Designing a minibinder for a TipAS antibiotic-recognition domain

How does a small protein hold on to a helical surface where greasy side chains lie among charged ones? It has to cover the hydrocarbon, keeping water out, while leaving the charges either solvent or a partner. That is the problem posed by our target, a TipAS antibiotic-recognition domain-containing protein from Actinomycetes. Every structure and outcome here is computed, and nothing has been measured.

The target sequence is: MNRYGRLAMDHWQRWAPNRTAELPDPTEFFTDLGAQIQSQVSDLARLLAGPDRARETYMEKVARLQSAIRAAEEVVMAQLAWMPQPELTLAEAREEWEQTRPSEEALISWAERIQDCPDLMPSTAELEDKATEWALSPQFLTSLVEAEIPRKFLAENQPAMAEAATIRFLREVR

The starting binder, of 67 residues, is: MEEVLRELYEIIKESGGKISKEELIKEMERIAEKYPESEMLIKNLADFVEEMGVERLFEALKVLLGE

Modelled complex:
């Protein structure tokens, strides 16, 4: 792990400890990030330094190159390290969420299990927690469990399910 | 729900992105009176703009509306 990777890791641990803890392999993540920062700093510093100057002394050239490196570091670190935002656009994040989100089948199966075994009916508090998780009302979930055919009930209530999915997406991208 | 998202999108678009958080939240309160069935959605949109800002909300609305 290079210096940029360590700086980024220290910054994330301080300012985004929960997000850092959720990384499947933090060492690999910050090693790769550090390499990316180094590459972009080198490229940007070359652009910022510009061409050699005809009347520039050696010490003036060293100062110009060092200034270019520091300026590049400031820009690249601000883009990649200090703001631990994902590289995905919102459109890409929506697409990935749509492919990985919990399916309605899970909710149908839950309702069918309670219908098969009424002793599995959750408490009021458990029902409220599930309603929050799915961005639905407790009354909606009760109606689902009491429906003759839970699959048909969800099919008839697709506007509410679409709104709930939208709310859950908005929570994910905050 | 699409009606709520569309109204907010047009409000921000017509302002040229210059509308403040405070003004947008007032518009959300008005929309909530018009669409009481979408109260939970509108509350989540208000929370989003408070935390993420108007520009981020506009980008989210574009994605949700297919713009």
């Amino acid at each position: 792990m290079n210096r940029y990777g360590r700086l980024a890791m220290d910054h994330w641990q301080r300012w985004a400890p929960n997000r850092t803890a959720e990384l499947p392999d933090p060492t690999e993540f910050f090693t790769d990030l550090g390499a990316q920062i180094q590459s972009q700093v080198s490229d940007l510093a070359r652009l910022l330094a510009g061409p050699d100057r005809a009347r520039e002394t050696y010490m003036e050239k060293v100062a110009r190159l060092q200034s270019a490196i520091r300026a590049a570091e400031e820009v690249v670190m601000a883009q990649l390290a200090w703001m631990p935002q994902p590289e995905l656009t919102l459109a890409e994040a929506r697409e990935e969420w749509e492919q990985t989100r919990p399916s309605e089948e899970a909710l149908i199966s839950w309702a069918e299990r309670i219908q098969d075994c009424p002793d599995l009916m959750p408490s009021t508090a458990e029902l409220e927690d599930k309603a929050t998780e799915w961005a639905l009302s407790p009354q909606f979930l009760t109606s689902l469990v009491e429906a003759e055919i839970p699959r048909k009930f969800l099919a008839e209530n697709q506007p509410a399910m679409a709104e709930a999915a939208t709310i859950r997406f908005l929570r994910e991208v905050r | 729900m699409e009606e709520v998202l569309r109204e907010l999108y047009e409000i921000i678009k017509e302002s040229g992105g210059k509308i403040s958080k405070e003004e947008l939240i007032k518009e959300m309160e008005r929309i909530a009176e018009k669409y009481p069935e979408s109260e939970m959605l509108i509350k989540n949109l208000a929370d989003f703009v408070e935390e993420m800002g108007v520009e981020r909300l506009f980008e989210a609305l574009k994605v949700l509306l297919g713009e």

The binder faces the target mainly with its third and fourth helices. Each design edits the running best, initially this starting binder, and is compared with it.

1. Is binding gained or reduced with Leu45→Tyr + Phe48→Lys? Reduced, and greatly, according to the prediction. In the binder's third helix, Leu45 rests on the target's Leu170, and Phe48 lies across Leu170, Val173 and Arg174. After the edits, the binder cannot be placed reliably on the target. Lysine would bring a positive charge to a greasy patch beside an arginine, and tyrosine adds bulk and a hydroxyl. Either could be responsible, and we keep neither.

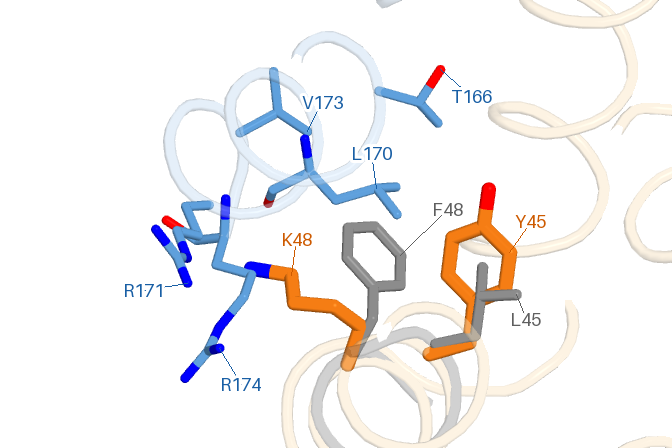
Leu45→Tyr + Phe48→Lys laid onto the earlier design's pose near target Leu170, Val173 and Arg174, with old side chains gray, new ones orange and target residues blue. Dashes in these pictures mark polar contacts in a single prediction; the description keeps to bonds found in a majority of the models.

2. Does Asn44→Ala + Leu64→Ile reduce the binder's affinity for the target? No, predicted affinity seems to increase. Alanine in the third helix touches the target's Ile167, as asparagine did. Isoleucine in the fourth keeps leucine's contacts with Thr166 and Phe169 and also reaches Leu170. Elsewhere, the binder's Met40 trades Ile167 for Leu136, and its Glu51 settles against Arg174. Alanine favors helices and spares a polar amide from facing hydrocarbon, while isoleucine may fit more closely, but we cannot divide the credit. Both edits enter the running best.

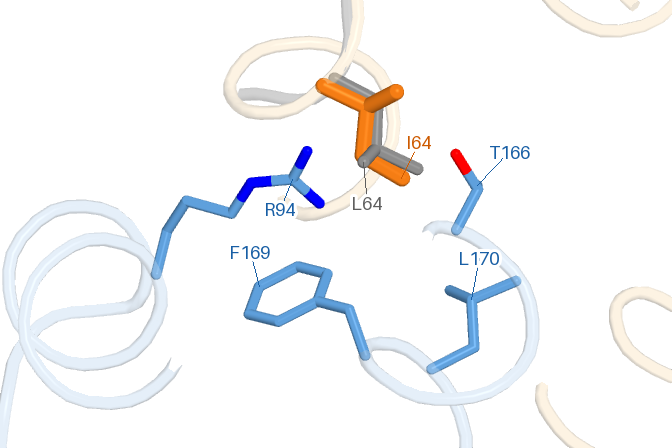
Leu64→Ile among target Arg94, Thr166, Phe169 and Leu170, with the old binder laid onto the new pose.

3. In which direction does Phe48→Trp shift affinity for the target? Neither; predicted affinity is likely unchanged. Tryptophan still covers the target's Leu170 and Arg174 and adds a hydrogen bond to the Leu170 backbone, but it gives up Val173. The binder's Leu41 gains Thr166, while Glu51, Arg56 and Ile64 each lose some packing. A larger ring seems tolerable, with gains and losses perhaps cancelling. Phe48 stays.

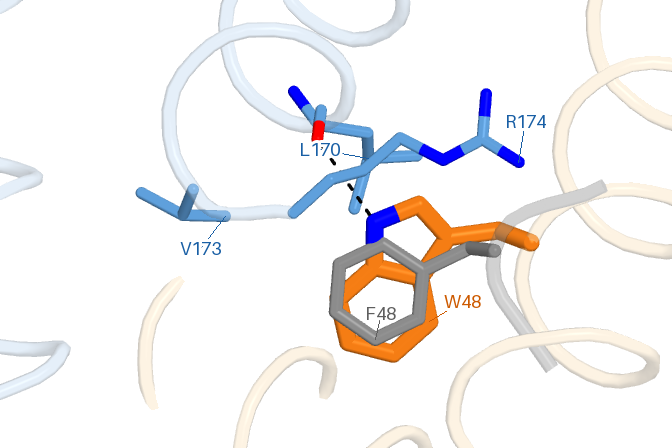
Phe48→Trp beside target Leu170, Val173 and Arg174.

4. Suppose Met40→Leu + Arg56→Leu were introduced: what would happen to binding? It would probably weaken, by the prediction. Met40, in the binder's third helix, spans the target's loop residues Ala135 and Leu136, whereas leucine reaches only Leu136. Arg56, in the fourth helix, forms a salt bridge with the target's Glu87 and leans on Leu90; leucine loses the bridge and merely grazes Leu90. Reach may matter at both positions, although the pair hides which loss costs more. We drop both edits.

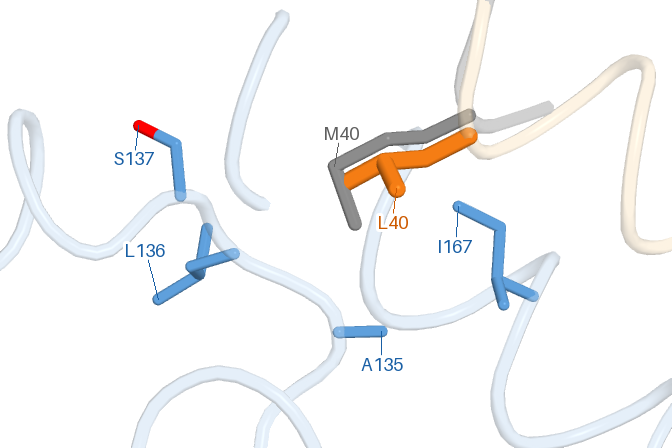
Met40→Leu near target Ala135, Leu136, Ser137 and Ile167.

5. Does Asp47→Glu weaken binding? No, modelled binding looks unaffected. Aspartate in the binder's third helix hardly reaches the target's Arg174, and glutamate, one carbon longer, makes a salt bridge with it. That may add little because water competes for exposed charges and the binder's Glu51 already pairs with this arginine. The running best keeps Asp47.

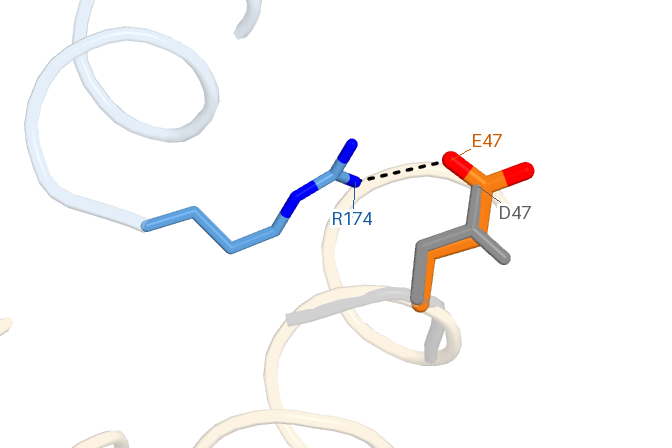
Asp47→Glu next to target Arg174.

6. How, does Ala60→Val fare against the running best? It is predicted to fare better. Alanine in the binder's fourth helix only brushes the target's Leu90 and Leu170, while valine sits against Leu90 and Val173. The binder's Leu41 also gains Thr166, and Arg56 hydrogen-bonds to the Val173 backbone, although Val63 loses Ala91 and Ile64 loses Thr166. This edit comes alone, so it earns the credit, plausibly by filling a small hydrophobic gap. Val60 joins the running best.

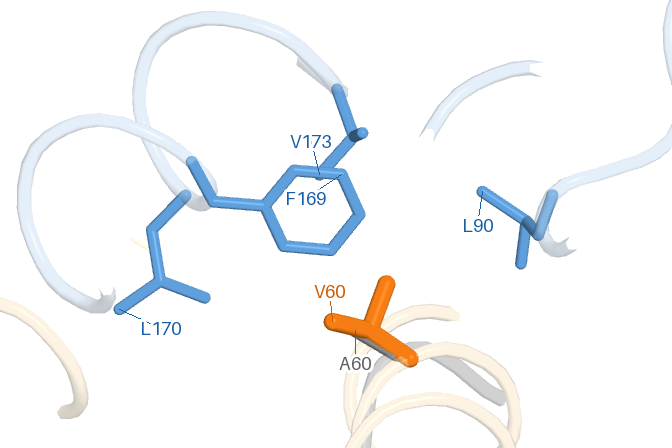
Ala60→Val among target Leu90, Phe169, Leu170 and Val173, with the old binder laid onto the new pose.

7. Is binding gained or reduced with Leu5→Ile + Ala44→Ser? The prediction is a sharp reduction. Leu5, in the binder's first helix, barely meets the target's Thr166, and isoleucine makes no lasting contact. Serine touches Ile167 just as alanine does. The contacts do not explain so large a fall. A hydroxyl against hydrocarbon may be costly, or isoleucine may disturb the binder's own fold. Neither edit is kept.

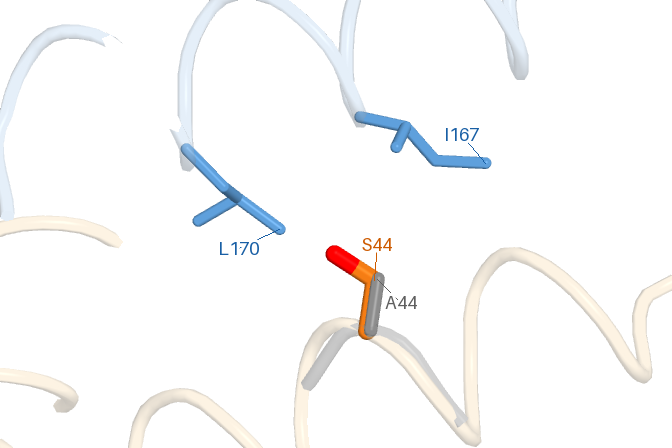
Ala44→Ser beside target Ile167 and Leu170.

8. Does Val60→Phe + Ile64→Leu reduce affinity for the target? Yes, computed affinity seems to decrease. Phenylalanine spreads over the target's Thr166, Phe169, Leu170 and Val173 but leaves Leu90. Leucine keeps Phe169 and lies against Arg94, without the backbone hydrogen bond that Ile64 makes to that arginine in the running best. Wider contact need not mean a better fit: the ring may be too large for the space valine fills, though the second edit clouds that inference. We retain Val60 and Ile64.

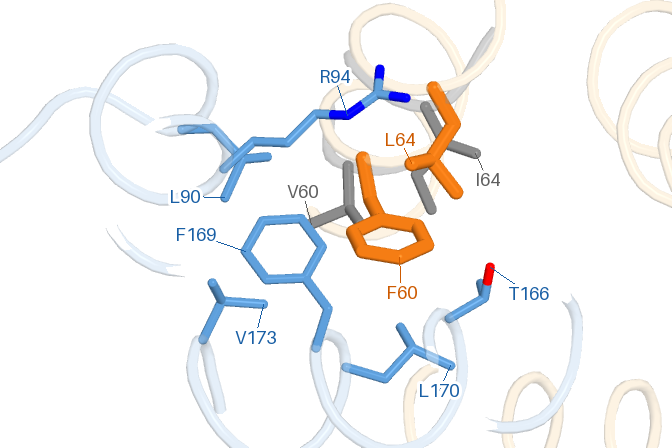
Val60→Phe + Ile64→Leu among target Leu90, Arg94, Thr166, Phe169, Leu170 and Val173.

9. Which way does Val63→Ile + Ile64→Leu move affinity? Neither way; it is expected to stay about level. In the fourth helix, Ile63 keeps the target's Leu90 and Arg94 and adds Ala91, while Leu64 keeps Phe169 and adds Thr166. Both positions lose their backbone hydrogen bonds to Arg94, and the binder's Val60 loses Val173. Since Leu64 is tolerated here, suspicion in the previous design falls more on Phe60, unless Ile63 is compensating. The running best is unchanged.

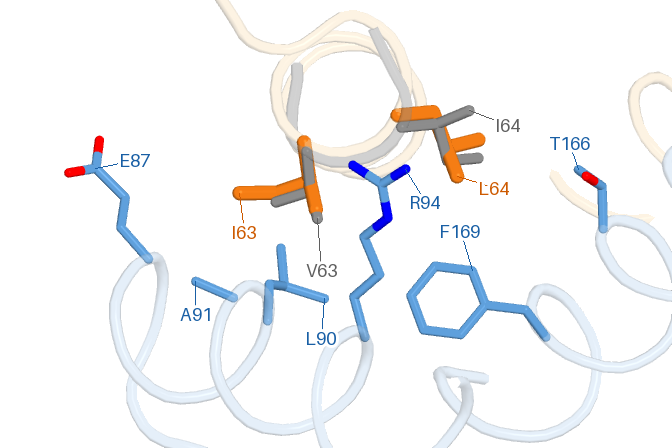
Val63→Ile + Ile64→Leu near target Leu90, Ala91, Arg94, Thr166 and Phe169.

10. Suppose we introduce Ser38→His: what happens to binding? Probably little change at all, the prediction says. From the loop before the binder's third helix, serine hydrogen-bonds to the target's Glu163. Histidine preserves that bond and also rests against the glutamate, while the binder's Leu41 loses Thr166. Either hydrogen-bond donor appears to serve, and Ser38 stays.

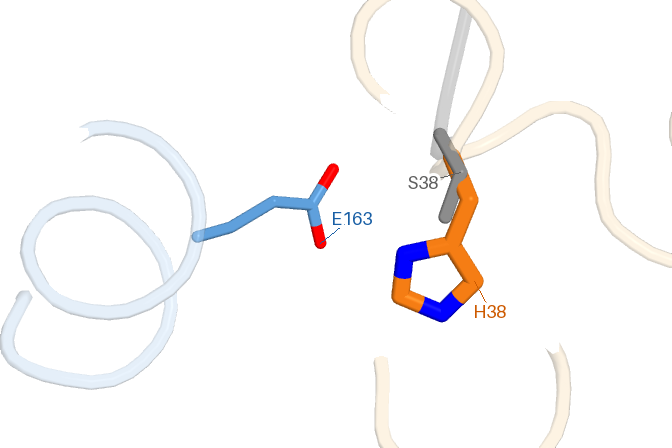
Ser38→His beside target Glu163.

11. Does Leu41→Ile weaken binding? Yes, in the model it does. Both side chains, in the binder's third helix, touch the target's Glu163, Thr166 and Ile167, but the hydrogen bond from the binder's Ser38 to Glu163 disappears. Isoleucine branches closer to the backbone, which may shift the helix and the adjoining loop enough to break that bond. We keep Leu41.

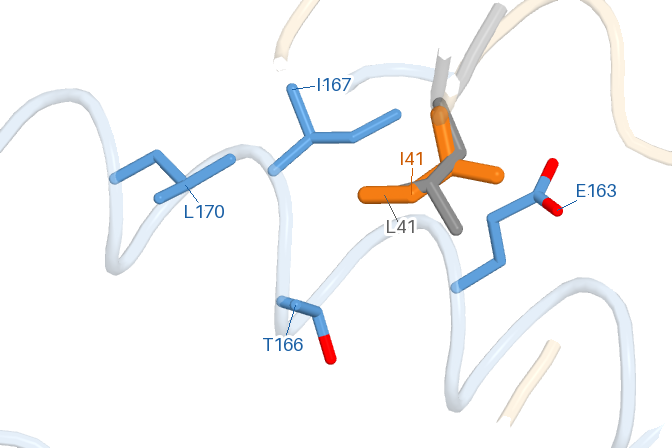
Leu41→Ile against target Glu163, Thr166, Ile167 and Leu170.

12. How does Glu51→Tyr compare with the running best? It is predicted to fare about equally. Glutamate in the binder's third helix both lies against the target's Arg174 and forms a salt bridge with it; tyrosine keeps only the packing. An aromatic ring can interact favorably with arginine, so it may replace what is lost, or the bridge may be worth little. Glu51 remains.

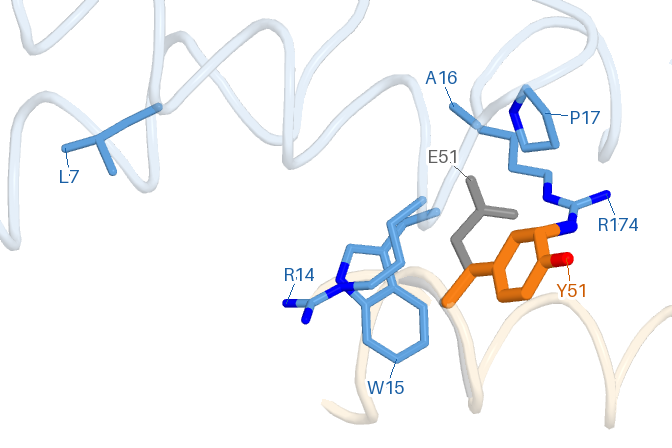
Glu51→Tyr near target Arg174, Leu7 and Trp15.

13. Is binding gained or reduced with Glu37→Asp + Gly53→Ile? Reduced, as computed. Both are loop positions in the binder. Residue 37 scarcely touches the target's Glu163 before or after. Gly53 only skims Glu74, whereas isoleucine presses on Glu74 and Trp82, and the binder's Leu41 loses Thr166. The new packing does not explain a decline. Glycine may allow a turn between the third and fourth helices that isoleucine strains, but the aspartate cannot be excluded. Both edits are set aside.

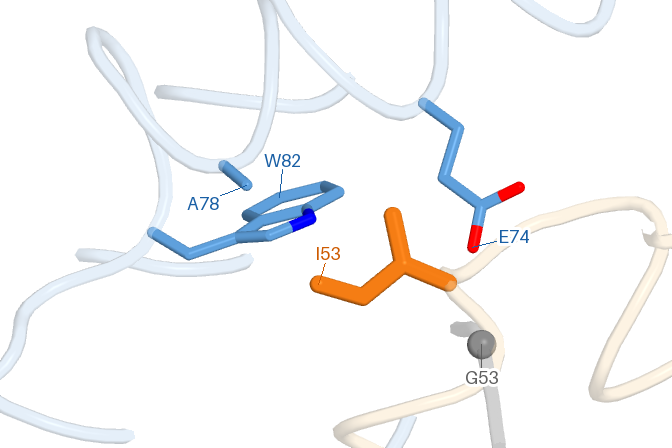
Gly53→Ile near target Glu74, Ala78 and Trp82.

14. Does Asp47→Phe reduce affinity for the target? Yes, modelled affinity seems to fall. Phenylalanine lies against the target's Arg174, which the binder's aspartate hardly reaches, so contacts alone give no reason for the loss. Recall that glutamate is tolerated here. This position may prefer an acidic side chain near the arginine to a partly exposed greasy ring. Asp47 stays.

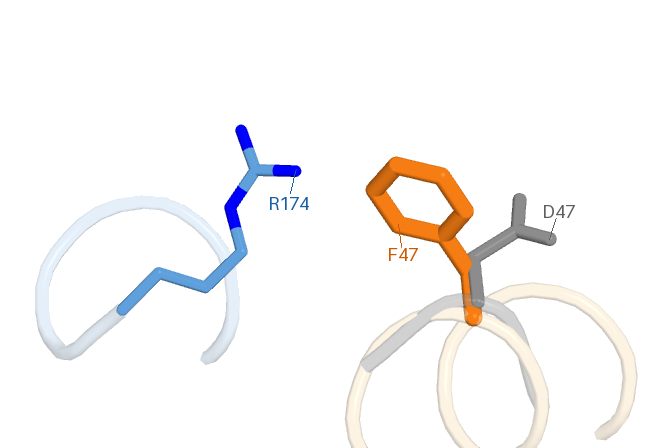
Asp47→Phe next to target Arg174.

15. In which direction does Phe48→Gln + Glu59→Lys shift affinity? Downward; predicted affinity likely drops a long way. The binder's Phe48 covers the target's Leu170, Val173 and Arg174, while Glu59, in the fourth helix, just grazes Leu90. With both edits, no dependable bound arrangement emerges. Lysine and glutamine at position 48 both accompany a collapse, whereas tryptophan does not, which suggests a need for a large hydrophobic ring. Neither polar residue is tested alone, however, and the charge reversal at 59 may contribute. We keep neither edit.

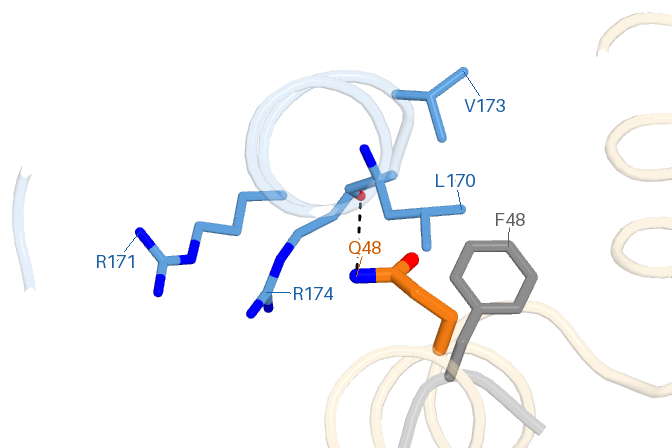
Phe48→Gln near target Leu170, Arg171, Val173 and Arg174.

The best design overall is design 6, which carries Asn44→Ala + Ala60→Val + Leu64→Ile. It is predicted to bind far better than the starting binder, with a confidently modelled interface.

Its sequence is: MEEVLRELYEIIKESGGKISKEELIKEMERIAEKYPESEMLIKALADFVEEMGVERLFEVLKVILGE

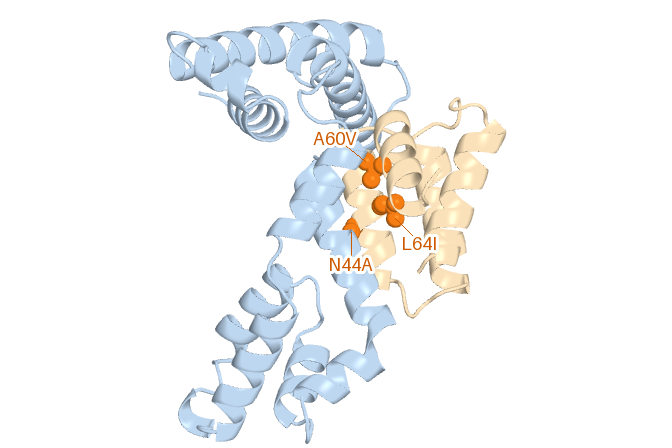
The final complex, with the target pale blue, the binder pale orange and the side chains that differ from the start as orange spheres.

So what does this target want from a binder? The predictions favor closely fitted hydrocarbon along its helical stretch from Thr166 to Val173 and against Leu90. On the binder's third helix, that means leucine at 41 and 45, a small nonpolar alanine at 44 and an aromatic ring at 48, with Met40 reaching the target's Ala135 and Leu136. On the fourth, it means valine at 60 and medium aliphatic side chains at 63 and 64. The clearest single-edit evidence supports Val60 and Leu41, while several other preferences rest on paired edits.

Around that core, the predictions favor a hydrogen-bond donor at binder position 38 for the target's Glu163, an acid at 47, glutamate or tyrosine at 51 beside Arg174, and keeping Arg56 and Gly53. They argue against isoleucine at 41 and phenylalanine at 47 and, less certainly, against polar side chains at 44 or 48 and a bulky ring at 60. An extra salt bridge or contact at the rim does not by itself improve predicted binding.